Student: This site on the phosphopantetheine-binding protein has a distinctive serine, flanked by an aspartate and a leucine at the start of a helix. We have a nanobody directed at that face.

The target is: MNEQAFANELAKLLEVTVDQLHVDAALGHFDNWDSLTQISVLALVRDQYQRTLSNDVFDKIATYGELLASINEAGSEGKRK

The starting nanobody is: QVQLQESGGGLVQAGGSLRLSCTYSGQTRSILAIGWFRQAPGKERETVATIILSDGLTQYADAVKGRFTISRDNAKDTVYLEMNSLKPEDTAVYYCASITIDAGGLFERNWGQGTQVTVSS

Predicted complex (target, then binder):
Amino acid sequence: MNEQAFANELAKLLEVTVDQLHVDAALGHFDNWDSLTQISVLALVRDQYQRTLSNDVFDKIATYGELLASINEAGSEGKRK
Amino acid sequence: QVQLQESGGGLVQAGGSLRLSCTYSGQTRSILAIGWFRQAPGKERETVATIILSDGLTQYADAVKGRFTISRDNAKDTVYLEMNSLKPEDTAVYYCASITIDAGGLFERNWGQGTQVTVSS
């Protein structure tokens, strides 16, 4: 996955700069990190990066780094239950 | 450009039900997701429920889980919010909003005008 391109697109959705998306950045700190943005991220990752995140992923992660890890984990679909 | 039109708001007694409609038009093939938001007087706008139009995947705010249902009707280009067990704290202007992404990758958030929901005790 192209992490820089994803960071750029997420920054557009959040209306922030890519510099604010460091690995420890708390996503809930951003004003636009709402459910509409979250569900749009699911669709973005599926359509542009060919990976499917589970619907409950946002209940389990808090930071940008954790979101990236979930996307990388989704690329290993053979492990899911 | 996508246009959103809310309807179905009104006055209802506590414990009652309402169904809101968000009808979308224009370049609707570019719509990725639609959400319902609400804003009470003197409060910040908050998310209520969201749906991906392509597969119907949904998310809900904790305050409305089990009481509200978001759904879509592809044939009518409409997203609904079915609100049950209404409480006075649900009183707000309800807005629908969309996220669009076109072939060039441009994201756009669009808002409707809002519809008033008033829940009397």

What are we working from?

Tutor: Both the structures and the binding outcomes are predictions from modeled complexes, not measurements. Numbering runs sequentially along each chain, not by an antibody scheme. That serine is the target's Ser35, and nearby Leu36 and Ile39 offer hydrophobic surface. The nanobody covers them with CDR2, CDR3 and framework residues, and forms salt bridges to the target's Asp34 and Arg46.

Student: What happens when the nanobody's CDR3 changes arginine 109 to tyrosine?

Tutor: Predicted affinity stays about the same, and we keep the starting design. The arginine makes a salt bridge with the target's Asp34 and a hydrogen bond to Thr37. In a shifted pose, tyrosine instead rests against Leu36 and hydrogen-bonds to Ser40, which may compensate.

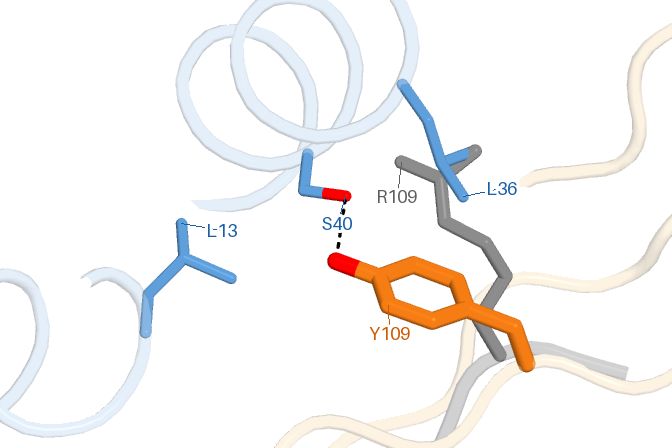
Arginine 109 to tyrosine near the target's Leu13, Leu36 and Ser40, with the old side chain gray, the new one orange and target residues blue. Throughout, dashed lines are the polar contacts of just the one model drawn; the text follows the consensus of the predictions, so the two can differ.

Student: And arginine 109 to serine?

Tutor: Predicted affinity decreases, so the arginine stays. The model cannot place this mutant reliably. Serine is probably too short to replace either the arginine's bonds or the tyrosine's packing.

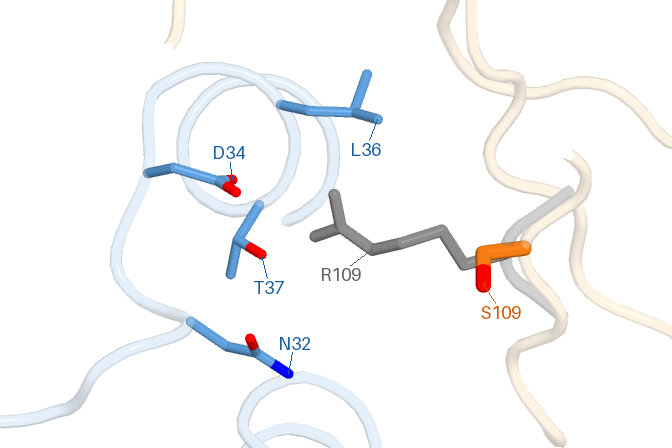
Arginine 109 to serine, overlaid on the earlier pose beside the target's Asp34, Leu36 and Thr37.

Student: Suppose we combine aspartate 55 to glutamate in CDR2 with phenylalanine 107 to valine and arginine 109 to asparagine in CDR3.

Tutor: Together they decrease predicted affinity and are dropped. No dependable pose emerges, so I can only say what is at risk: the salt bridges to the target's Arg46 and Asp34, and the phenylalanine's contact with Glu9, Lys12, Leu13 and Leu44.

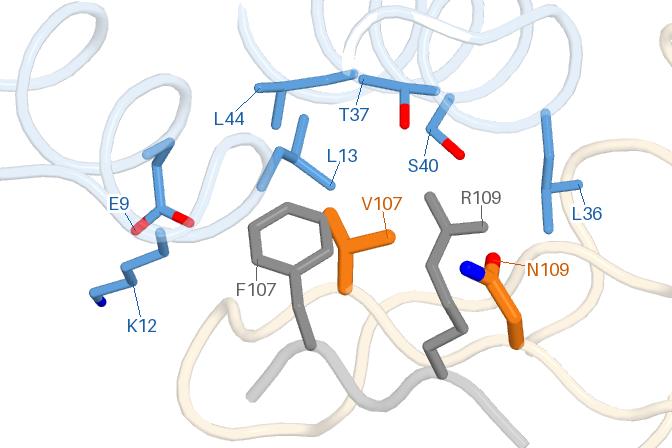
Phenylalanine 107 to valine and arginine 109 to asparagine, with the target's Leu13, Leu36, Thr37 and Leu44.

Student: What about threonine 50 to valine, leucine 57 to tyrosine and glutamine 59 to arginine, all in CDR2?

Tutor: Predicted affinity increases, making this the best design so far. Valine keeps threonine's contacts with the target's Ser35, Leu36 and Ile39, but puts a methyl in place of a hydroxyl, which plausibly suits that greasy patch. The old residues at 57 and 59 only graze the target. Now tyrosine lies against Ile39 and Asn55, while arginine touches Ile39 and hydrogen-bonds to Gln38. Any of the three could be responsible.

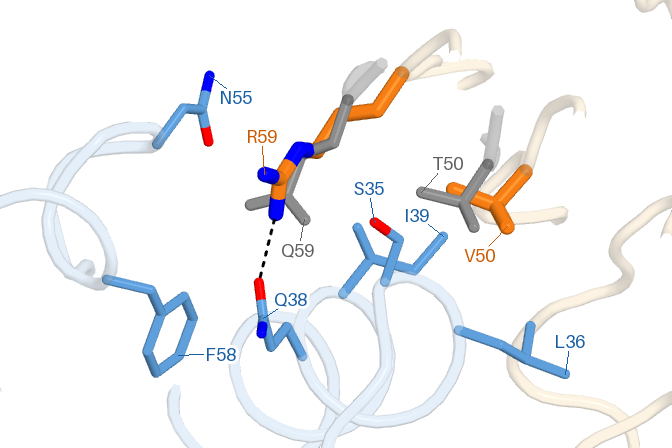
Threonine 50 to valine and glutamine 59 to arginine, with the target's Ser35, Leu36, Gln38 and Ile39.

Student: Staying in CDR2, how do valine 50 to isoleucine, isoleucine 51 to tyrosine and tyrosine 57 to asparagine fare?

Tutor: They bring a large decrease in predicted affinity and are discarded. The pose is uncertain, so explanations are tentative. Asparagine removes the ring that covers the target's Ile39, and the bulkier residues at 50 and 51 may crowd the interface or the nanobody itself.

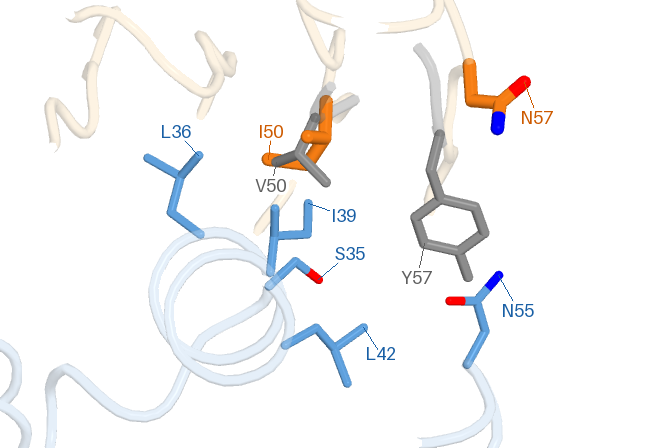
Valine 50 to isoleucine and tyrosine 57 to asparagine, near the target's Leu36, Ile39 and Asn55.

Student: Take isoleucine 34 to methionine in CDR1, with alanine 97 to leucine and isoleucine 99 to serine in CDR3.

Tutor: Predicted affinity decreases relative to the best design so far, which we keep. Position 34 hardly meets the target either way, and the new leucine gains contact with the target's Leu36. Serine still touches Leu36 and hydrogen-bonds to Ser40, but loses isoleucine's hold on Leu13. A hydrogen bond may be poor payment for that hydrophobic cover.

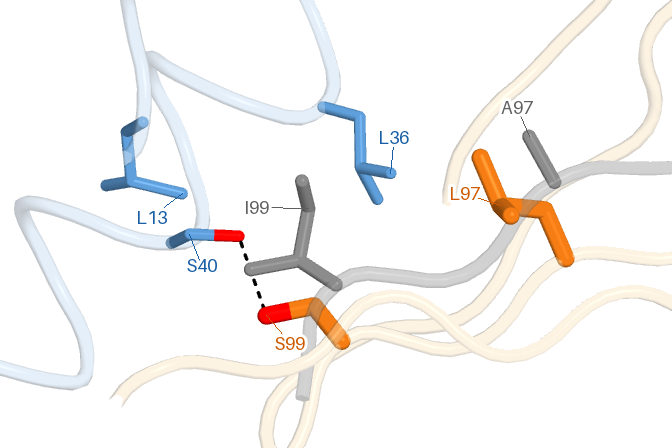
Isoleucine 99 to serine and alanine 97 to leucine, with the target's Leu13, Leu36 and Ser40.

Student: And glycine 35 to leucine in CDR1, valine 50 to tyrosine and alanine 97 to valine?

Tutor: This mutant's predicted affinity decreases, so it is set aside. The residues at 35 and 97 now press on the target's Leu36, but tyrosine retains only Ile39 of valine's partners. The pose moves, and the nanobody's Ala33 and Ile52 come off Ile39. The added bulk may be displacing the nanobody.

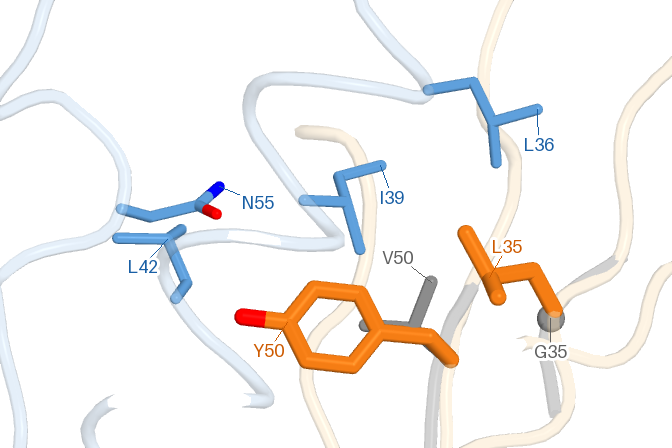
Valine 50 to tyrosine and glycine 35 to leucine near the target's Leu36 and Ile39, with the old binder overlaid on the new pose.

Student: What of leucine 32 to isoleucine in CDR1 and isoleucine 101 to serine in CDR3?

Tutor: The pair increases predicted affinity, and both carry forward. Isoleucine 32 settles against the target's Ser40, which leucine only brushes in the preceding design. Position 101 trades a faint contact with Leu44 for one with Gln48. Closer packing or the removal of an underused hydrophobic group might help, but we cannot separate them.

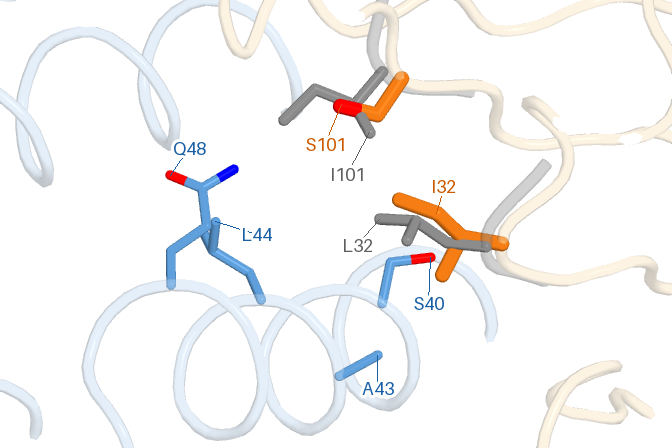
Leucine 32 to isoleucine and isoleucine 101 to serine, with the target's Ser40, Leu44 and Gln48.

Student: Then serine 101 to arginine, alone?

Tutor: Predicted affinity increases, and this becomes the best design so far. Where serine scarcely reaches the target's Gln48, arginine lies along Leu44 and Gln48 and forms a salt bridge with Glu9. This mutation earns the credit itself, probably because its long chain supplies packing while its charged tip finds a partner.

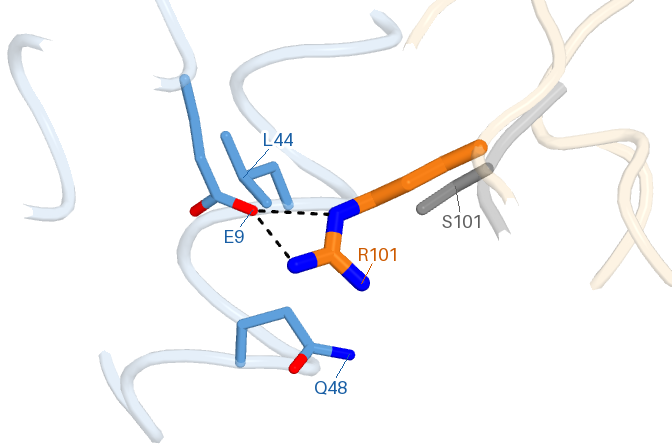
Serine 101 to arginine, with the target's Glu9, Leu44 and Gln48.

Student: How about tyrosine 57 to phenylalanine, arginine 59 to phenylalanine and arginine 109 to glutamine?

Tutor: Predicted affinity decreases sharply, and none is kept. The pose shifts, with both phenylalanines sitting away from the target's Ile39, and the hydrogen bond to Gln38 disappears. Glutamine hydrogen-bonds to Thr37 and Ser40 but cannot form the salt bridge to Asp34. Losing several anchors together is a likely cause.

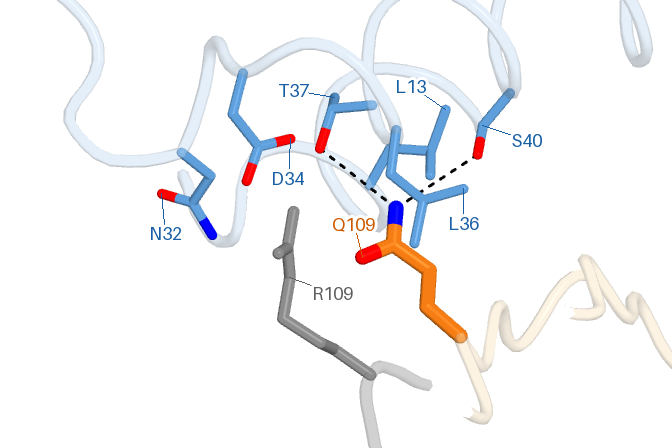
Arginine 109 to glutamine, with the target's Asp34, Leu36, Thr37 and Ser40.

Student: What do alanine 33 to serine in CDR1, glycine 35 to leucine and phenylalanine 107 to tryptophan do?

Tutor: The decrease in predicted affinity is steep, so the best design so far stands. Serine loses alanine's contact with the target's Ile39, while leucine meets Leu36. Position 107 gains backbone hydrogen bonds with Glu9 and Lys12 but leaves Leu13. Both mutants with leucine at 35 change pose, which suggests crowding, though neither isolates it.

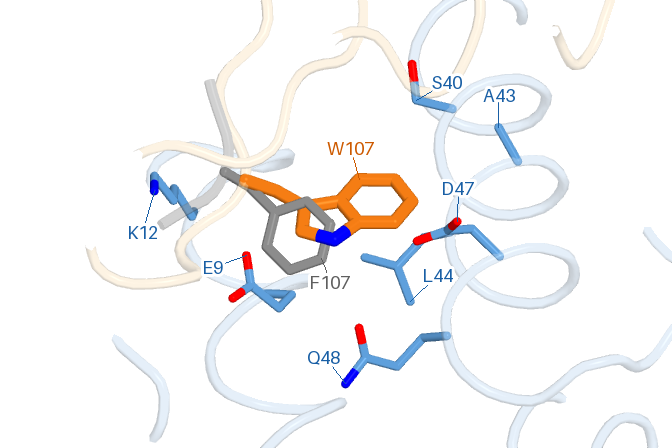
Phenylalanine 107 to tryptophan near the target's Glu9, Lys12 and Leu44, with the old binder overlaid on the new pose.

Student: Consider isoleucine 32 to threonine, valine 50 to aspartate and isoleucine 51 to leucine.

Tutor: Predicted affinity decreases, and we leave them behind. Contacts at 32 and 51 hardly change. Aspartate keeps valine's partners and even adds hydrogen bonds to the target's Ser35 and the Leu36 backbone. However, stripping water from a charge beside Leu36 and Ile39 may cost more than those bonds return.

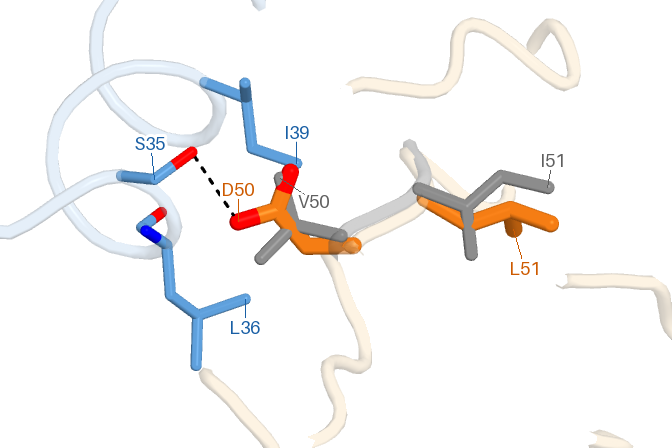
Valine 50 to aspartate and isoleucine 51 to leucine, with the target's Ser35, Leu36 and Ile39.

Student: And threonine 28 to isoleucine, in CDR1?

Tutor: Predicted affinity is essentially unchanged, and threonine stays. Neither residue makes lasting contact with the target.

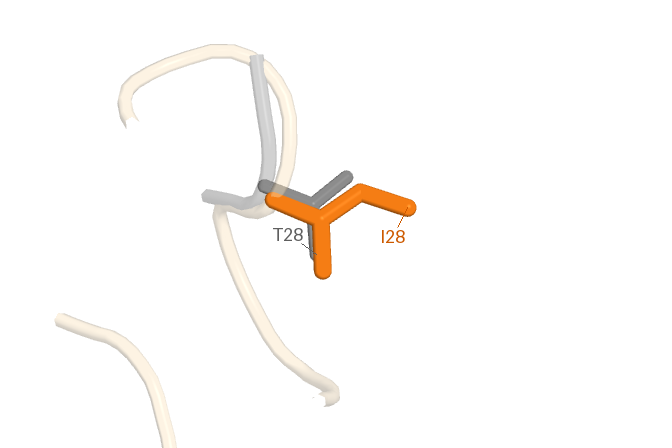
Threonine 28 to isoleucine, with no target residue close enough to draw.

Student: In CDR3, what about isoleucine 99 to valine, leucine 106 to isoleucine and phenylalanine 107 to leucine?

Tutor: Here predicted affinity increases, and all three join the best design so far. Valine preserves the contacts with the target's Leu13, Leu36 and Ser40, and position 106 stays off the interface. Leucine 107 holds Glu9 and Leu13 but releases Lys12 and Leu44, while the nanobody's Arg109 gains contact with Leu36. Smaller side chains may let the loop settle, but the contacts don't clearly explain the gain.

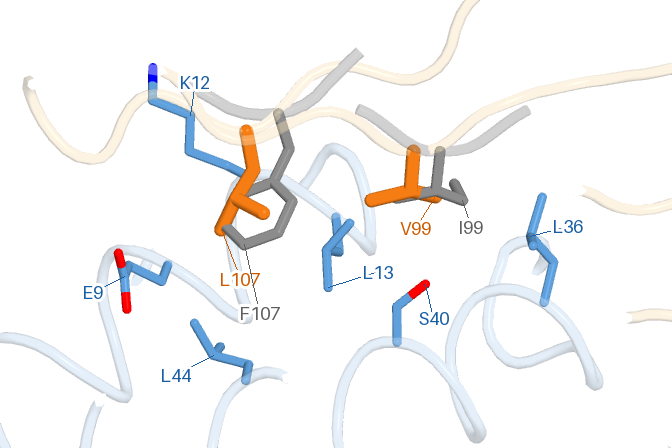
Phenylalanine 107 to leucine and isoleucine 99 to valine, with the target's Glu9, Leu13, Leu36 and Ser40.

Student: What does serine 54 to alanine do in CDR2?

Tutor: It leaves predicted affinity about level, so serine remains. The hydrogen bond to the target's Arg46 is lost and seems dispensable, perhaps because the nanobody's Asp55 already pairs with that arginine.

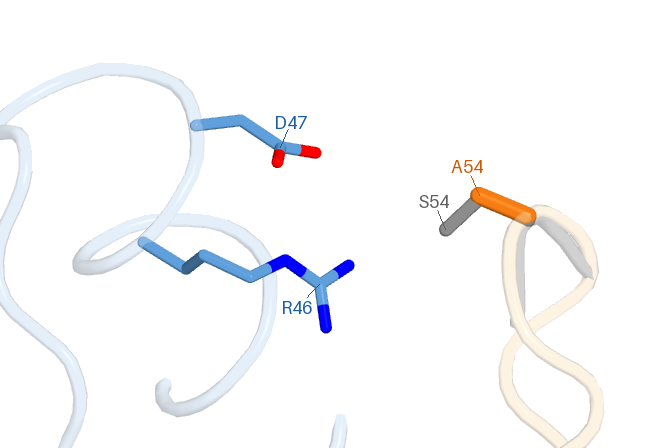
Serine 54 to alanine, with the target's Arg46 and Asp47.

Student: And isoleucine 34 to threonine, glycine 35 to alanine and serine 54 to glycine?

Tutor: Predicted affinity decreases greatly, and they are not adopted. Position 34 loses its light touch on the target's Leu36, alanine just skims Ile39, and glycine lets go of Arg46. The nanobody's Ile32 and Ala33 also lose their packing. Since alanine at 54 is tolerated, the missing hydrogen bond alone is an unlikely explanation. A disturbed CDR1 or a looser CDR2 could be responsible.

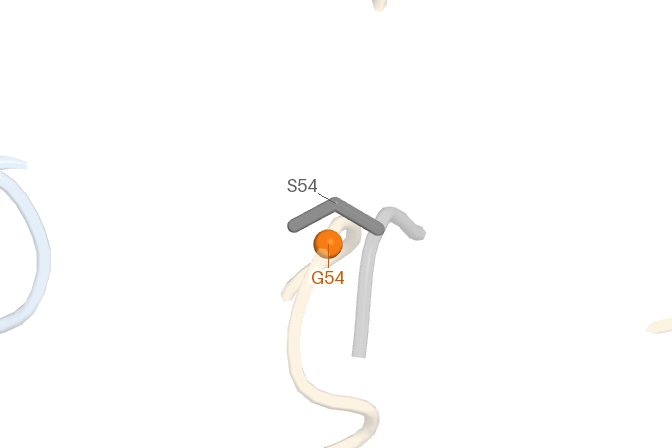
Serine 54 to glycine, with the old binder overlaid on the new pose and no target residue close enough to draw.

Student: Which design is best overall?

Tutor: The one that adds Val99, Ile106 and Leu107 to the earlier Ile32, Val50, Tyr57, Arg59 and Arg101. Its predicted affinity is far above the starting design's, and its interface is modeled with confidence.

Its sequence is: QVQLQESGGGLVQAGGSLRLSCTYSGQTRSIIAIGWFRQAPGKERETVAVIILSDGYTRYADAVKGRFTISRDNAKDTVYLEMNSLKPEDTAVYYCASVTRDAGGILERNWGQGTQVTVSS

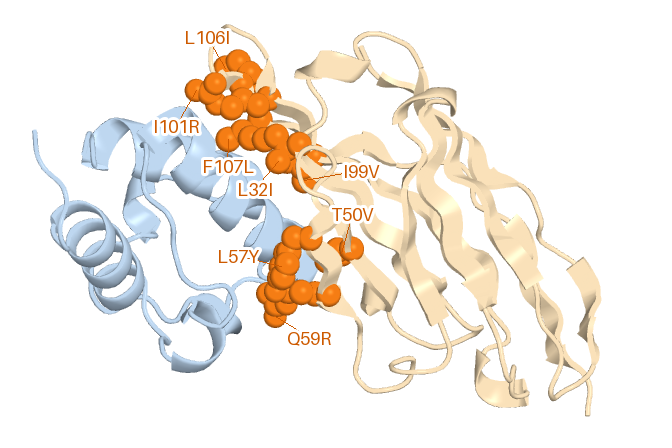
The final complex, with the target pale blue, the binder pale orange and side chains that differ from the start as orange spheres.

Student: So what does this target want from a binder?

Tutor: The predictions favor compact hydrophobic side chains over its Leu13, Leu36 and Ile39, supplied by the nanobody's Ala33, Val50, Ile52, Val99 and Leu107. Rings at 37 and 57 extend that cover, and Ile32 meets the target's Ser40.

Around the rim, they favor matched polar partners: the nanobody's Arg101 for the target's Glu9, Arg109 for Asp34, Asp55 for Arg46, and Arg59 for Gln38. Of these, only Arg101 shows a gain in isolation. Position 109 also tolerates tyrosine, but not serine.

They argue against replacing Gly35, putting bulk or charge at 50, making 99 polar or enlarging 107, although those warnings come from combined mutations. Extra hydrogen bonds do not ensure higher predicted affinity, especially where they disturb the hydrophobic center.